Substitutions in a minibinder against a JAB domain-containing protein

The target is a JAB domain-containing protein from Pseudomonadota.

Target sequence: MIVLCNVNAIDTTLAHLREAGSRNCEGIVLWLGRRTPSAIHVEAVYRPAHVAREDMFHIPPASMTALQAELRQRRLMVAAQVHSHPLEAFHSRADDQWAIIRHEGALSLVIPYFASQTTTGTFLKDAKVYQFSANAKWTEVPSKEVSSSWLQIK

Starting binder: NLFEKFADLLGAVNFQYIAKYGEEKSDKVDEMEELLEKLRKKLSKKELKEVYKKIKKDLIEGAEKETAEEQMEKVLKELKEVAKKN

Folding the sequences together gives this model.
């Protein structure tokens, strides 16, 4: 099912990732959305409270509880996680292991260079997109399939 | 304490289910919460600790080969079996 994300959500995402990058840290946000028969519509960009470490993100139990309450209260689901890397975009073994979301069909996006060179106009080109398969593996979405089948900026 | 640790463990499984479906399909989350409370009332502290250890071990062993949905179903099945015996 295709994920539809508006320009404001992209701008907010990049602002969060660049803020973390200004501190030489990887950033992460979640795209919260609603399912319709034809698409998942991103309605919020959510930054979970977390402890950033040199080698991983750690989301304490209280932060996970708060996120779960947010999802239930607002009747939202998690369409994607979006995080940044200091250099090139790829899904590392650590990213696979410490992903916040692990449901079939979830998207994980990685933005290179702390999002410092990515704009709303280059977002789909710069991002590496992965989806979580029924085999419990993160699978790269081929770049030419992203905008046709997986993710559109409206 | 043990009950809080158990609730946190099950909360992680519940989160992944809610992350996929939102509130729309929350019945399995509600069932899991009800089963945990039932076991809290029926089991001794020692018995509850043994159930916690088994479920934690099973979740760790399945972590890299099971989806969130598969882990939810497995935990519900295990909790139901314990509740049925007691």
């Amino acid at each position: 099912m295709i994920v539809l994300c508006n320009v404001n959500a992209i701008d907010t995402t990049l602002a969060h990732l660049r803020e973390a990058g200004s501190r030489n840290c990887e950033g992460i946000v979640l795209w919260l959305g609603r399912r319709t028969p034809s698409a998942i519509h991103v309605e919020a960009v959510y930054r979970p409270a977390h402890v950033a470490r040199e080698d991983m993100f750690h989301i304490p139990p209280a932060s996970m509880t708060a996120l779960q309450a947010e999802l239930r209260q607002r009747r939202l689901m998690v369409a994607a996680q979006v995080h940044s890397h200091p250099l090139e975009a790829f899904h590392s073994r650590a990213d696979d292991q410490w992903a916040i979301i692990r449901h079939e069909g979830a998207l994980s996006l990685v933005i290179p260079y702390f999002a410092s060179q990515t704009t709303t106009g280059t977002f789909l080109k710069d991002a590496k997109v992965y989806q979580f398969s029924a085999n419990a593996k993160w699978t790269e979405v081929p770049s030419k399939e992203v905008s046709s089948s997986w993710l559109q900026i409206k | 304490n043990l009950f809080e640790k158990f609730a946190d463990l099950l909360g992680a499984v519940n989160f992944q289910y809610i992350a996929k479906y939102g509130e729309e399909k929350s019945d399995k989350v509600d069932e899991m919460e009800e089963l945990l409370e039932k076991l809290r009332k029926k089991l001794s502290k020692k018995e509850l600790k043994e159930v916690y250890k088994k479920i934690k071990k099973d979740l760790i062993e399945g972590a890299e080969k099971e989806t969130a949905e598969e882990q939810m179903e497995k935990v519900l099945k295990e909790l139901k079996e314990v509740a049925k015996k007691n």

Nothing here is measured in a lab: the structures are computed, and every effect is judged from the predicted interface.

Variant 1. As a result of A to L at position 19 and E to R at position 69, much predicted affinity is lost. In the parent, the starting binder, A19 of helix 1 sits against target V78 and shares a backbone hydrogen bond with it, while binder E69 lies near the like-charged target E104. The variant cannot be placed reliably. Leucine may be too large for so close an approach, though the two effects cannot be separated.

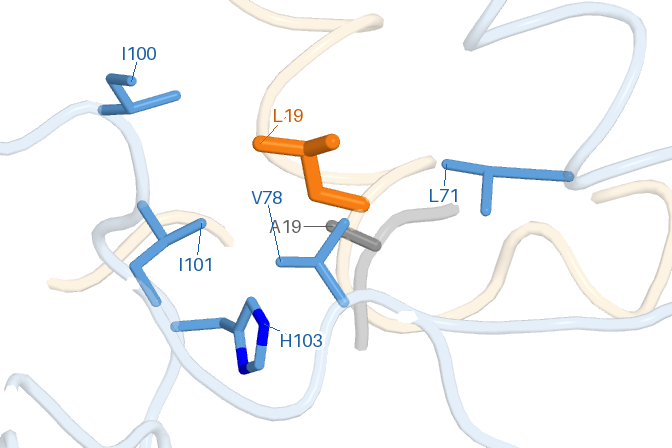
A to L at position 19 near target L71, V78 and I101, with the old side chain gray, the new one orange and target residues blue. Here and below, any dashes link polar atoms that lie close in one sampled model; the text follows the consensus of the predictions, so the two can differ.

Variant 2. Relative to the parent, F to Y at position 15 with K to R at position 20 makes the predicted interaction far weaker. Binder F15 rests among target M64, L67, I100 and I101, while binder K20 lies against target H103 and hydrogen-bonds through its backbone to target R35. No dependable complex emerges. Burying tyrosine's hydroxyl among nonpolar groups could be costly, but the arginine may also contribute.

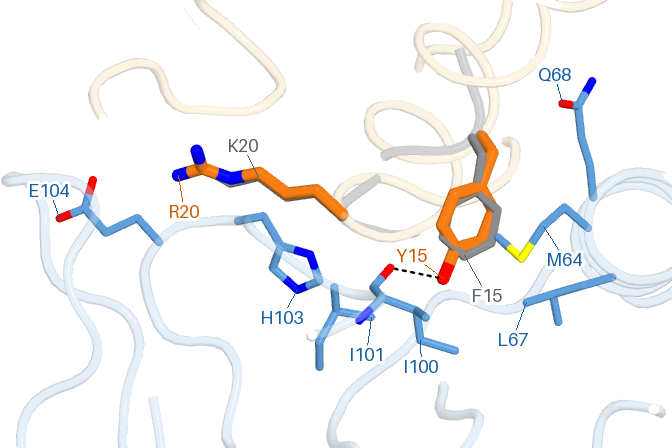
F to Y at position 15 and K to R at position 20, with target M64, L67, I100, I101 and H103.

Variant 3. Introduced together, V to L at position 29 and A to G at position 63 compromise predicted affinity. Binder V29, in helix 2, only grazes target Q68 and R72, and the backbone of A63, in helix 3, hydrogen-bonds to target R102. Neither replacement keeps a consistent contact, and the salt bridge from binder D30 to target R72 disappears. Glycine's flexibility may loosen helix 3.

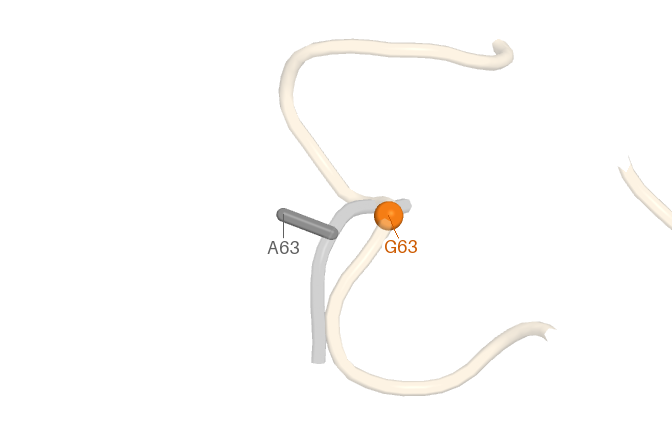
A to G at position 63, with no target residue near enough to be drawn.

Variant 4. The short version for A to M at position 19 with K to Y at position 65: likely much worse binding. The binder's loop residue K65 only brushes target A136, whereas A19 lies tight against target V78. The variant's position on the target is uncertain. A second large residue at 19 accompanying a large loss suggests limited room there.

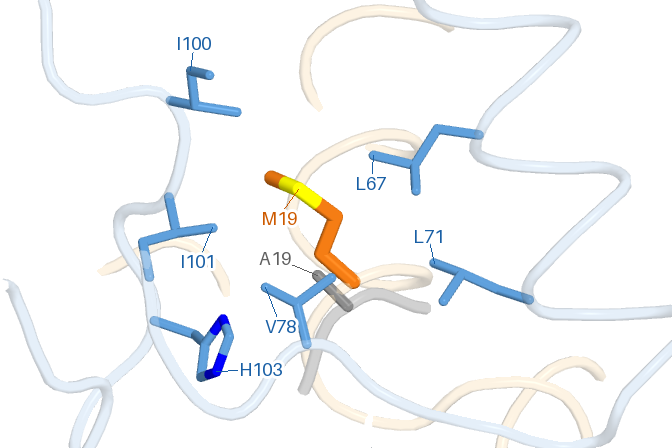
A to M at position 19, with target L67, L71, V78, I100 and I101.

Variant 5. With Q to E at position 16 and E to F at position 33, affinity is estimated to be far lower than the parent's. Binder Q16 hydrogen-bonds to the backbone of target I100 and R102, while binder E33 sits at the fringe of target R72. No trustworthy arrangement is found. Glutamate cannot donate hydrogen bonds as glutamine does, and phenylalanine removes a charge complementary to R72; either could matter.

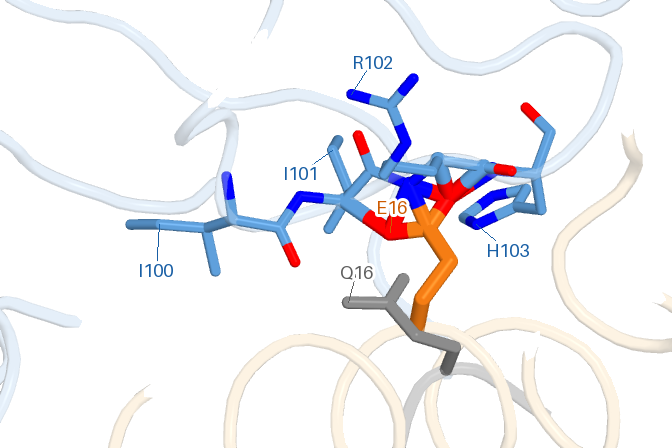
Q to E at position 16, with target I100, I101, R102 and H103.

Variant 6. Once F to L at position 15 and E to L at position 23 are made, the predicted interaction is undermined. Binder F15 covers the target's hydrophobic patch, and the loop residue E23 leans on target R72 and R75, forming a salt bridge with R72. One leucine shrinks the hydrophobic contributor and the other cannot form that bridge. With the modelled placement unreliable, their shares are unknown.

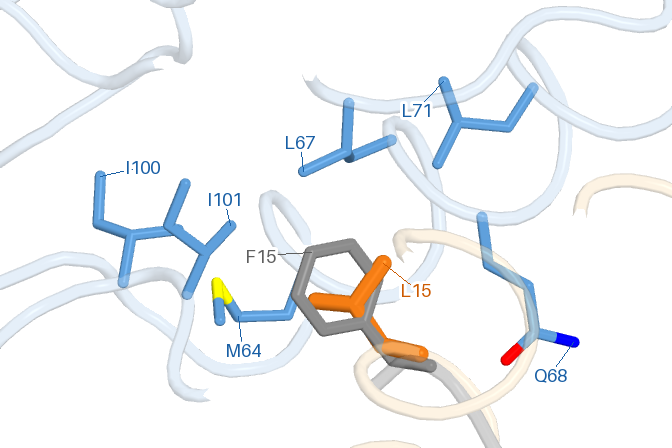
F to L at position 15, with target M64, L67, L71, I100 and I101.

Variant 7. As a result of I to L at position 18 and A to M at position 63, predicted affinity is gained. Binder L18 keeps isoleucine's contacts with target Q68 and R72 but loses L71. Binder M63 only skims target R102, where alanine made a backbone hydrogen bond. These contacts do not explain the gain. Both substitutions are carried forward in the new parent.

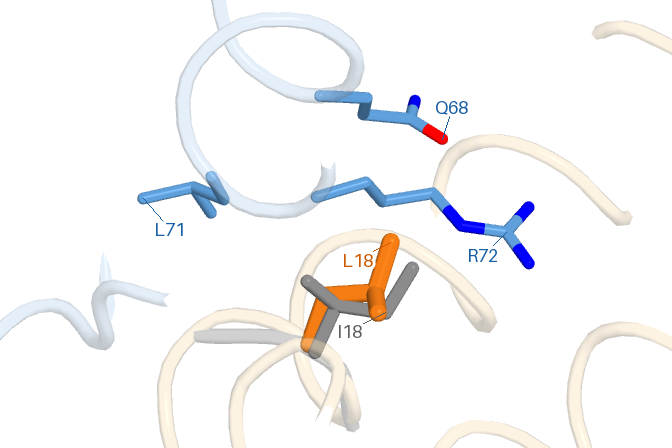
I to L at position 18, with target Q68, L71 and R72.

Variant 8. Relative to this parent, Q to N at position 16 with E to F at position 33 makes the predicted interaction much weaker. No convincing complex forms in the model. Asparagine keeps the amide but is one carbon shorter, and may not reach the backbone of target I100 and R102. However, binder F33 beside target R72 is shared with variant 5 and could account for both losses.

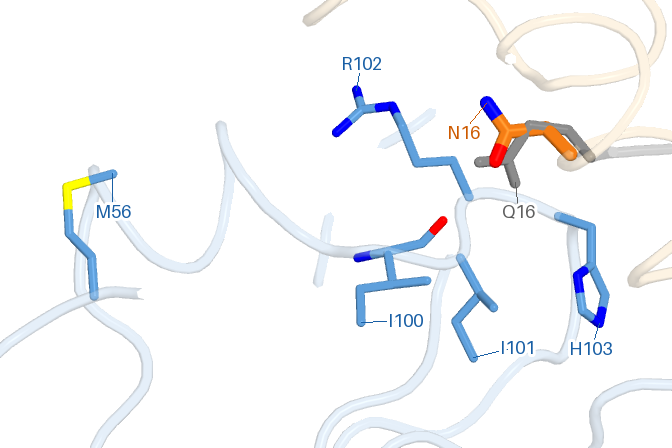
Q to N at position 16, with target I100, I101, R102 and H103.

Variant 9. Introduced into the binder, A to Y at position 19 and E to D at position 64 severely compromise predicted affinity. The binder's loop residue E64 has only marginal contact with target Q97 and A136, while A19 holds the backbone link to target V78. The variant has no well-defined placement. Leucine, methionine and tyrosine at 19 now all point toward crowding, although none is tested alone.

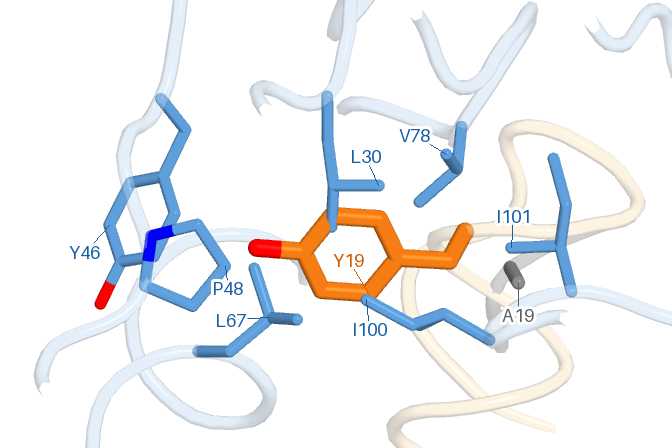
A to Y at position 19, with the variant laid onto the earlier design's pose beside target L30, Y46, P48 and V78.

Variant 10. The short version for F to Y at position 15 with E to R at position 24: likely far worse binding. Binder F15 is surrounded by target M64, L67, Q68, L71, I100 and I101, and binder E24 just reaches target R75. Where the variant sits is unclear. The result fits a poorly tolerated hydroxyl, as in variant 2, but repulsion between the new arginine and R75 is also possible.

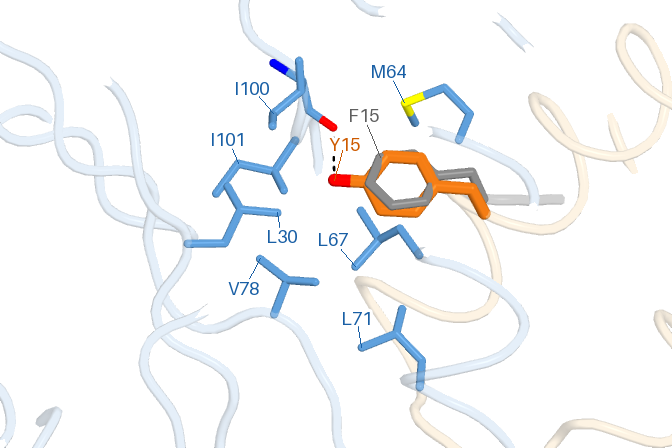
F to Y at position 15, with target M64, L67, L71, V78, I100 and I101.

Variant 11. With G to D at position 11 and A to Y at position 12, affinity is estimated to be higher than the parent's. Binder D11 retains glycine's backbone hydrogen bond to target Q68. Where A12 had no lasting contact, Y12 lies against target M56, F57 and M64, although binder Q16 stops pressing on target I101. The ring plausibly helps by covering more nonpolar surface. This variant becomes the parent.

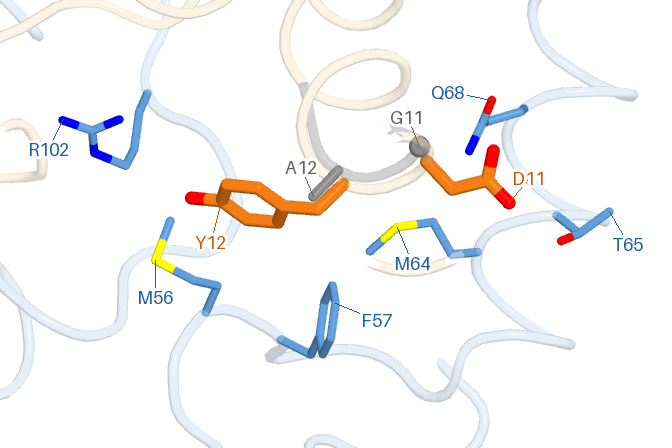
G to D at position 11 and A to Y at position 12, with target M56, F57, M64, T65 and Q68.

Variant 12. Once F to L at position 15 is made alone, the predicted interaction is roughly preserved. Binder L15 keeps target M64, L67 and Q68 but gives up L71, I100 and I101, and binder S26 loses a hydrogen bond to target R72. New contacts, from binder L9 to target M56 and binder Y12 to target H58, may compensate. The loss in variant 6 may therefore reflect position 23, or the absence of Y12. The parent keeps F15.

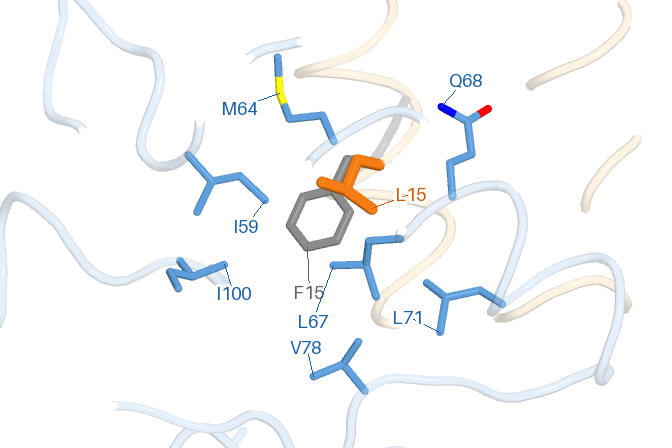
F to L at position 15, with target M64, L67, Q68, L71 and I100.

Variant 13. As a result of D to G at position 11 and Q to Y at position 16, predicted affinity is neither gained nor lost. Binder G11 still bonds through its backbone to target Q68. Binder Y16 rests on target I100 and R102 in place of glutamine's hydrogen bonds, so those bonds appear replaceable. Binder Y12 gains a hydrogen bond to the backbone of target I59, while the bond from binder S26 to target R72 is lost. Tolerating the return of glycine hints that Y12 drives the gain in variant 11. The parent is retained.

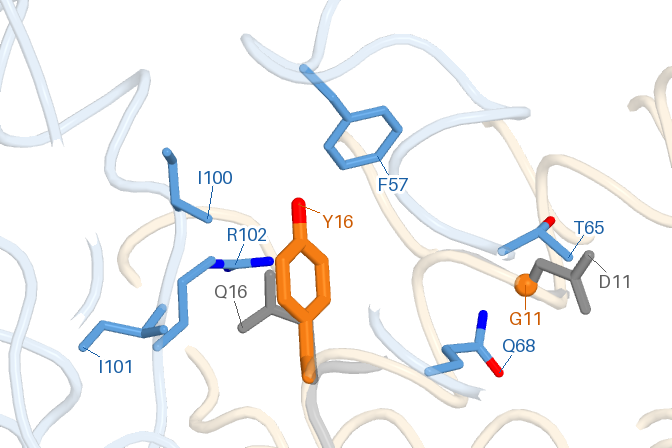
Q to Y at position 16 and D to G at position 11, with target T65, Q68, I100 and R102.

Variant 14. Relative to the parent, F to I at position 15 with E to D at position 64 makes the predicted interaction far weaker. Binder I15 keeps the same three target contacts as leucine did, and binder D64 gains a backbone hydrogen bond to target K137. Binder S26, A68 and E69 lose contacts with target R72, H103 and E104, respectively. Since leucine is tolerated, size alone is an unlikely cause; isoleucine's branching near the helix backbone, or D64, may be responsible.

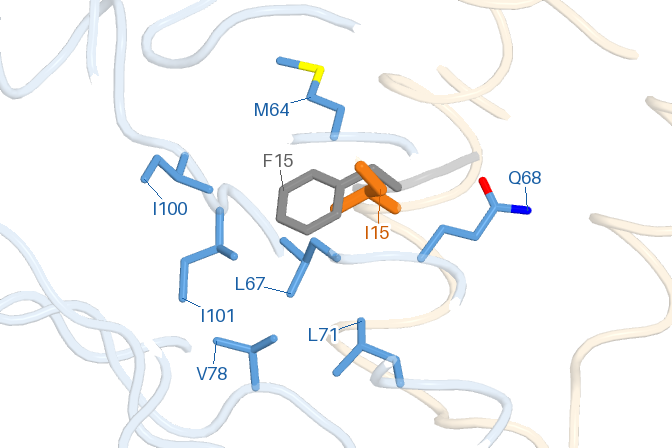
F to I at position 15, with target M64, L67, Q68, L71, I100 and I101.

Variant 15. Introduced alone, E to D at position 23 improves predicted affinity. Binder E23 contacted target R72 and R75; D23 instead nestles among target R34, R35, L76 and M77. It forms a salt bridge with R35 and hydrogen bonds to the backbones of R35 and L76. Binder E24 also pairs with R35, binder L18 regains target L71, and binder D11 now bonds to target Q68 through its side chain. Binder F15 loses target Q68, and S26 its bond to target R72. The shorter acid seems to let the loop settle into a richer polar network, and this variant becomes the parent.

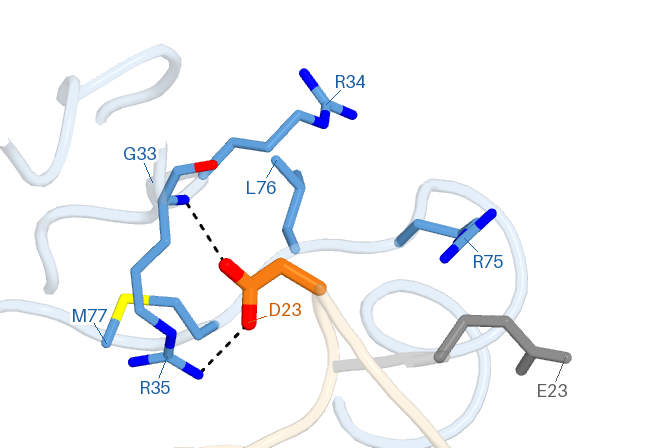
E to D at position 23, with the old binder laid onto the new pose beside target R34, R35, R75, L76 and M77.

Variant 16. The short version for F to M at position 15: likely worse binding. Where binder F15 touches target M64, L67, L71, I100 and I101, methionine holds only L67. Binder Y12 picks up target M64, but binder D11 loses its hydrogen bond to target Q68. A flexible, narrow side chain apparently fills this patch less well, so hydrophobicity alone seems insufficient.

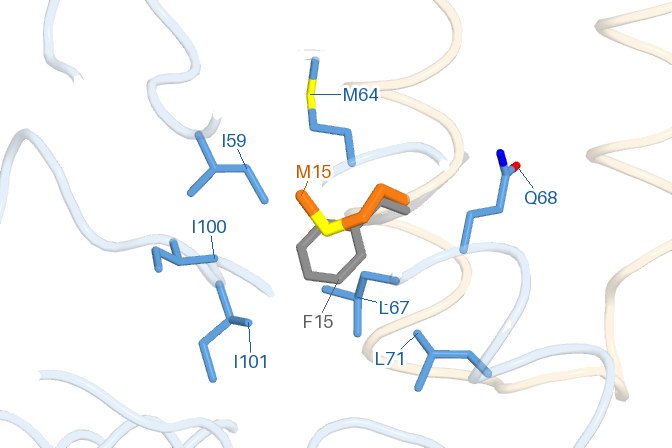
F to M at position 15, with target M64, L67, L71, I100 and I101.

Variant 17. With A to V at position 68, affinity is estimated to be far lower than the parent's. Binder A68, in helix 4, lies against target R102 and H103 and shares a backbone hydrogen bond with R102. Valine keeps only H103. Binder L18 also loses target L71, and binder D23 loses target R34 and its bond to the R35 backbone, while gaining R75. The extra bulk may prevent close approach and shift the binder.

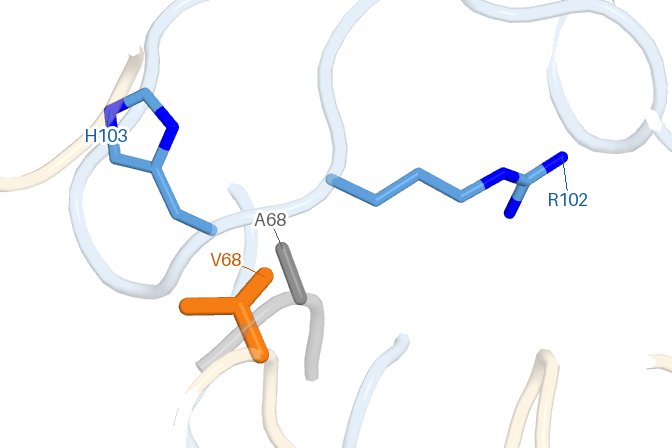
A to V at position 68, with target R102 and H103.

The best design is variant 15, predicted to bind far better than the starting binder and modelled with a confident interface. It carries G to D at position 11, A to Y at 12, I to L at 18, E to D at 23 and A to M at 63.

Final binder: NLFEKFADLLDYVNFQYLAKYGDEKSDKVDEMEELLEKLRKKLSKKELKEVYKKIKKDLIEGMEKETAEEQMEKVLKELKEVAKKN

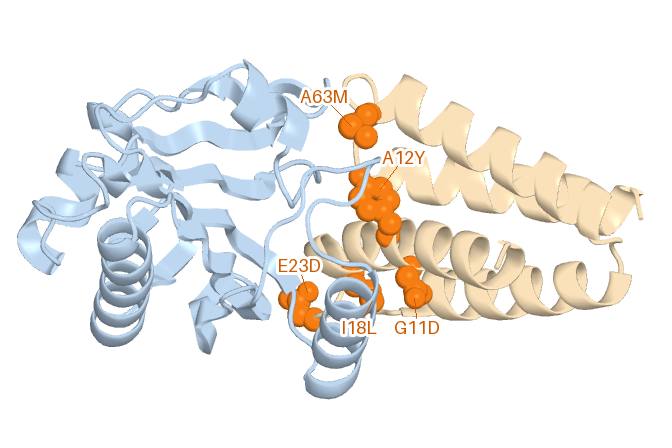
The final complex, with the target pale blue, the binder pale orange and side chains that differ from the start as orange spheres.

The predictions favor a binder whose first helix covers the target's nonpolar surface. Phenylalanine at 15 suits the patch around target M64, L67, L71, I100 and I101, with leucine tolerated in one parent. Tyrosine at 12 extends coverage to target M56 and F57. Leucine at 18 lies along target Q68, L71 and R72, and methionine at 63 ends up against target M56 and R102, though these two are only tested together. Glutamine at 16 bonds to the target backbone, but tyrosine also appears acceptable.

The predictions also favor acids facing the target's arginines: aspartate at 23, supported by glutamate at 24, for R35, and binder D30 and E33 for R72. Where the two backbones meet, at binder positions 19 and 68, they favor alanine. The clearest substitutions to avoid are valine at 68 and methionine at 15. Large residues at 19, tyrosine or isoleucine at 15, phenylalanine at 33 and aspartate at 64 also look unfavorable, on evidence from paired substitutions only.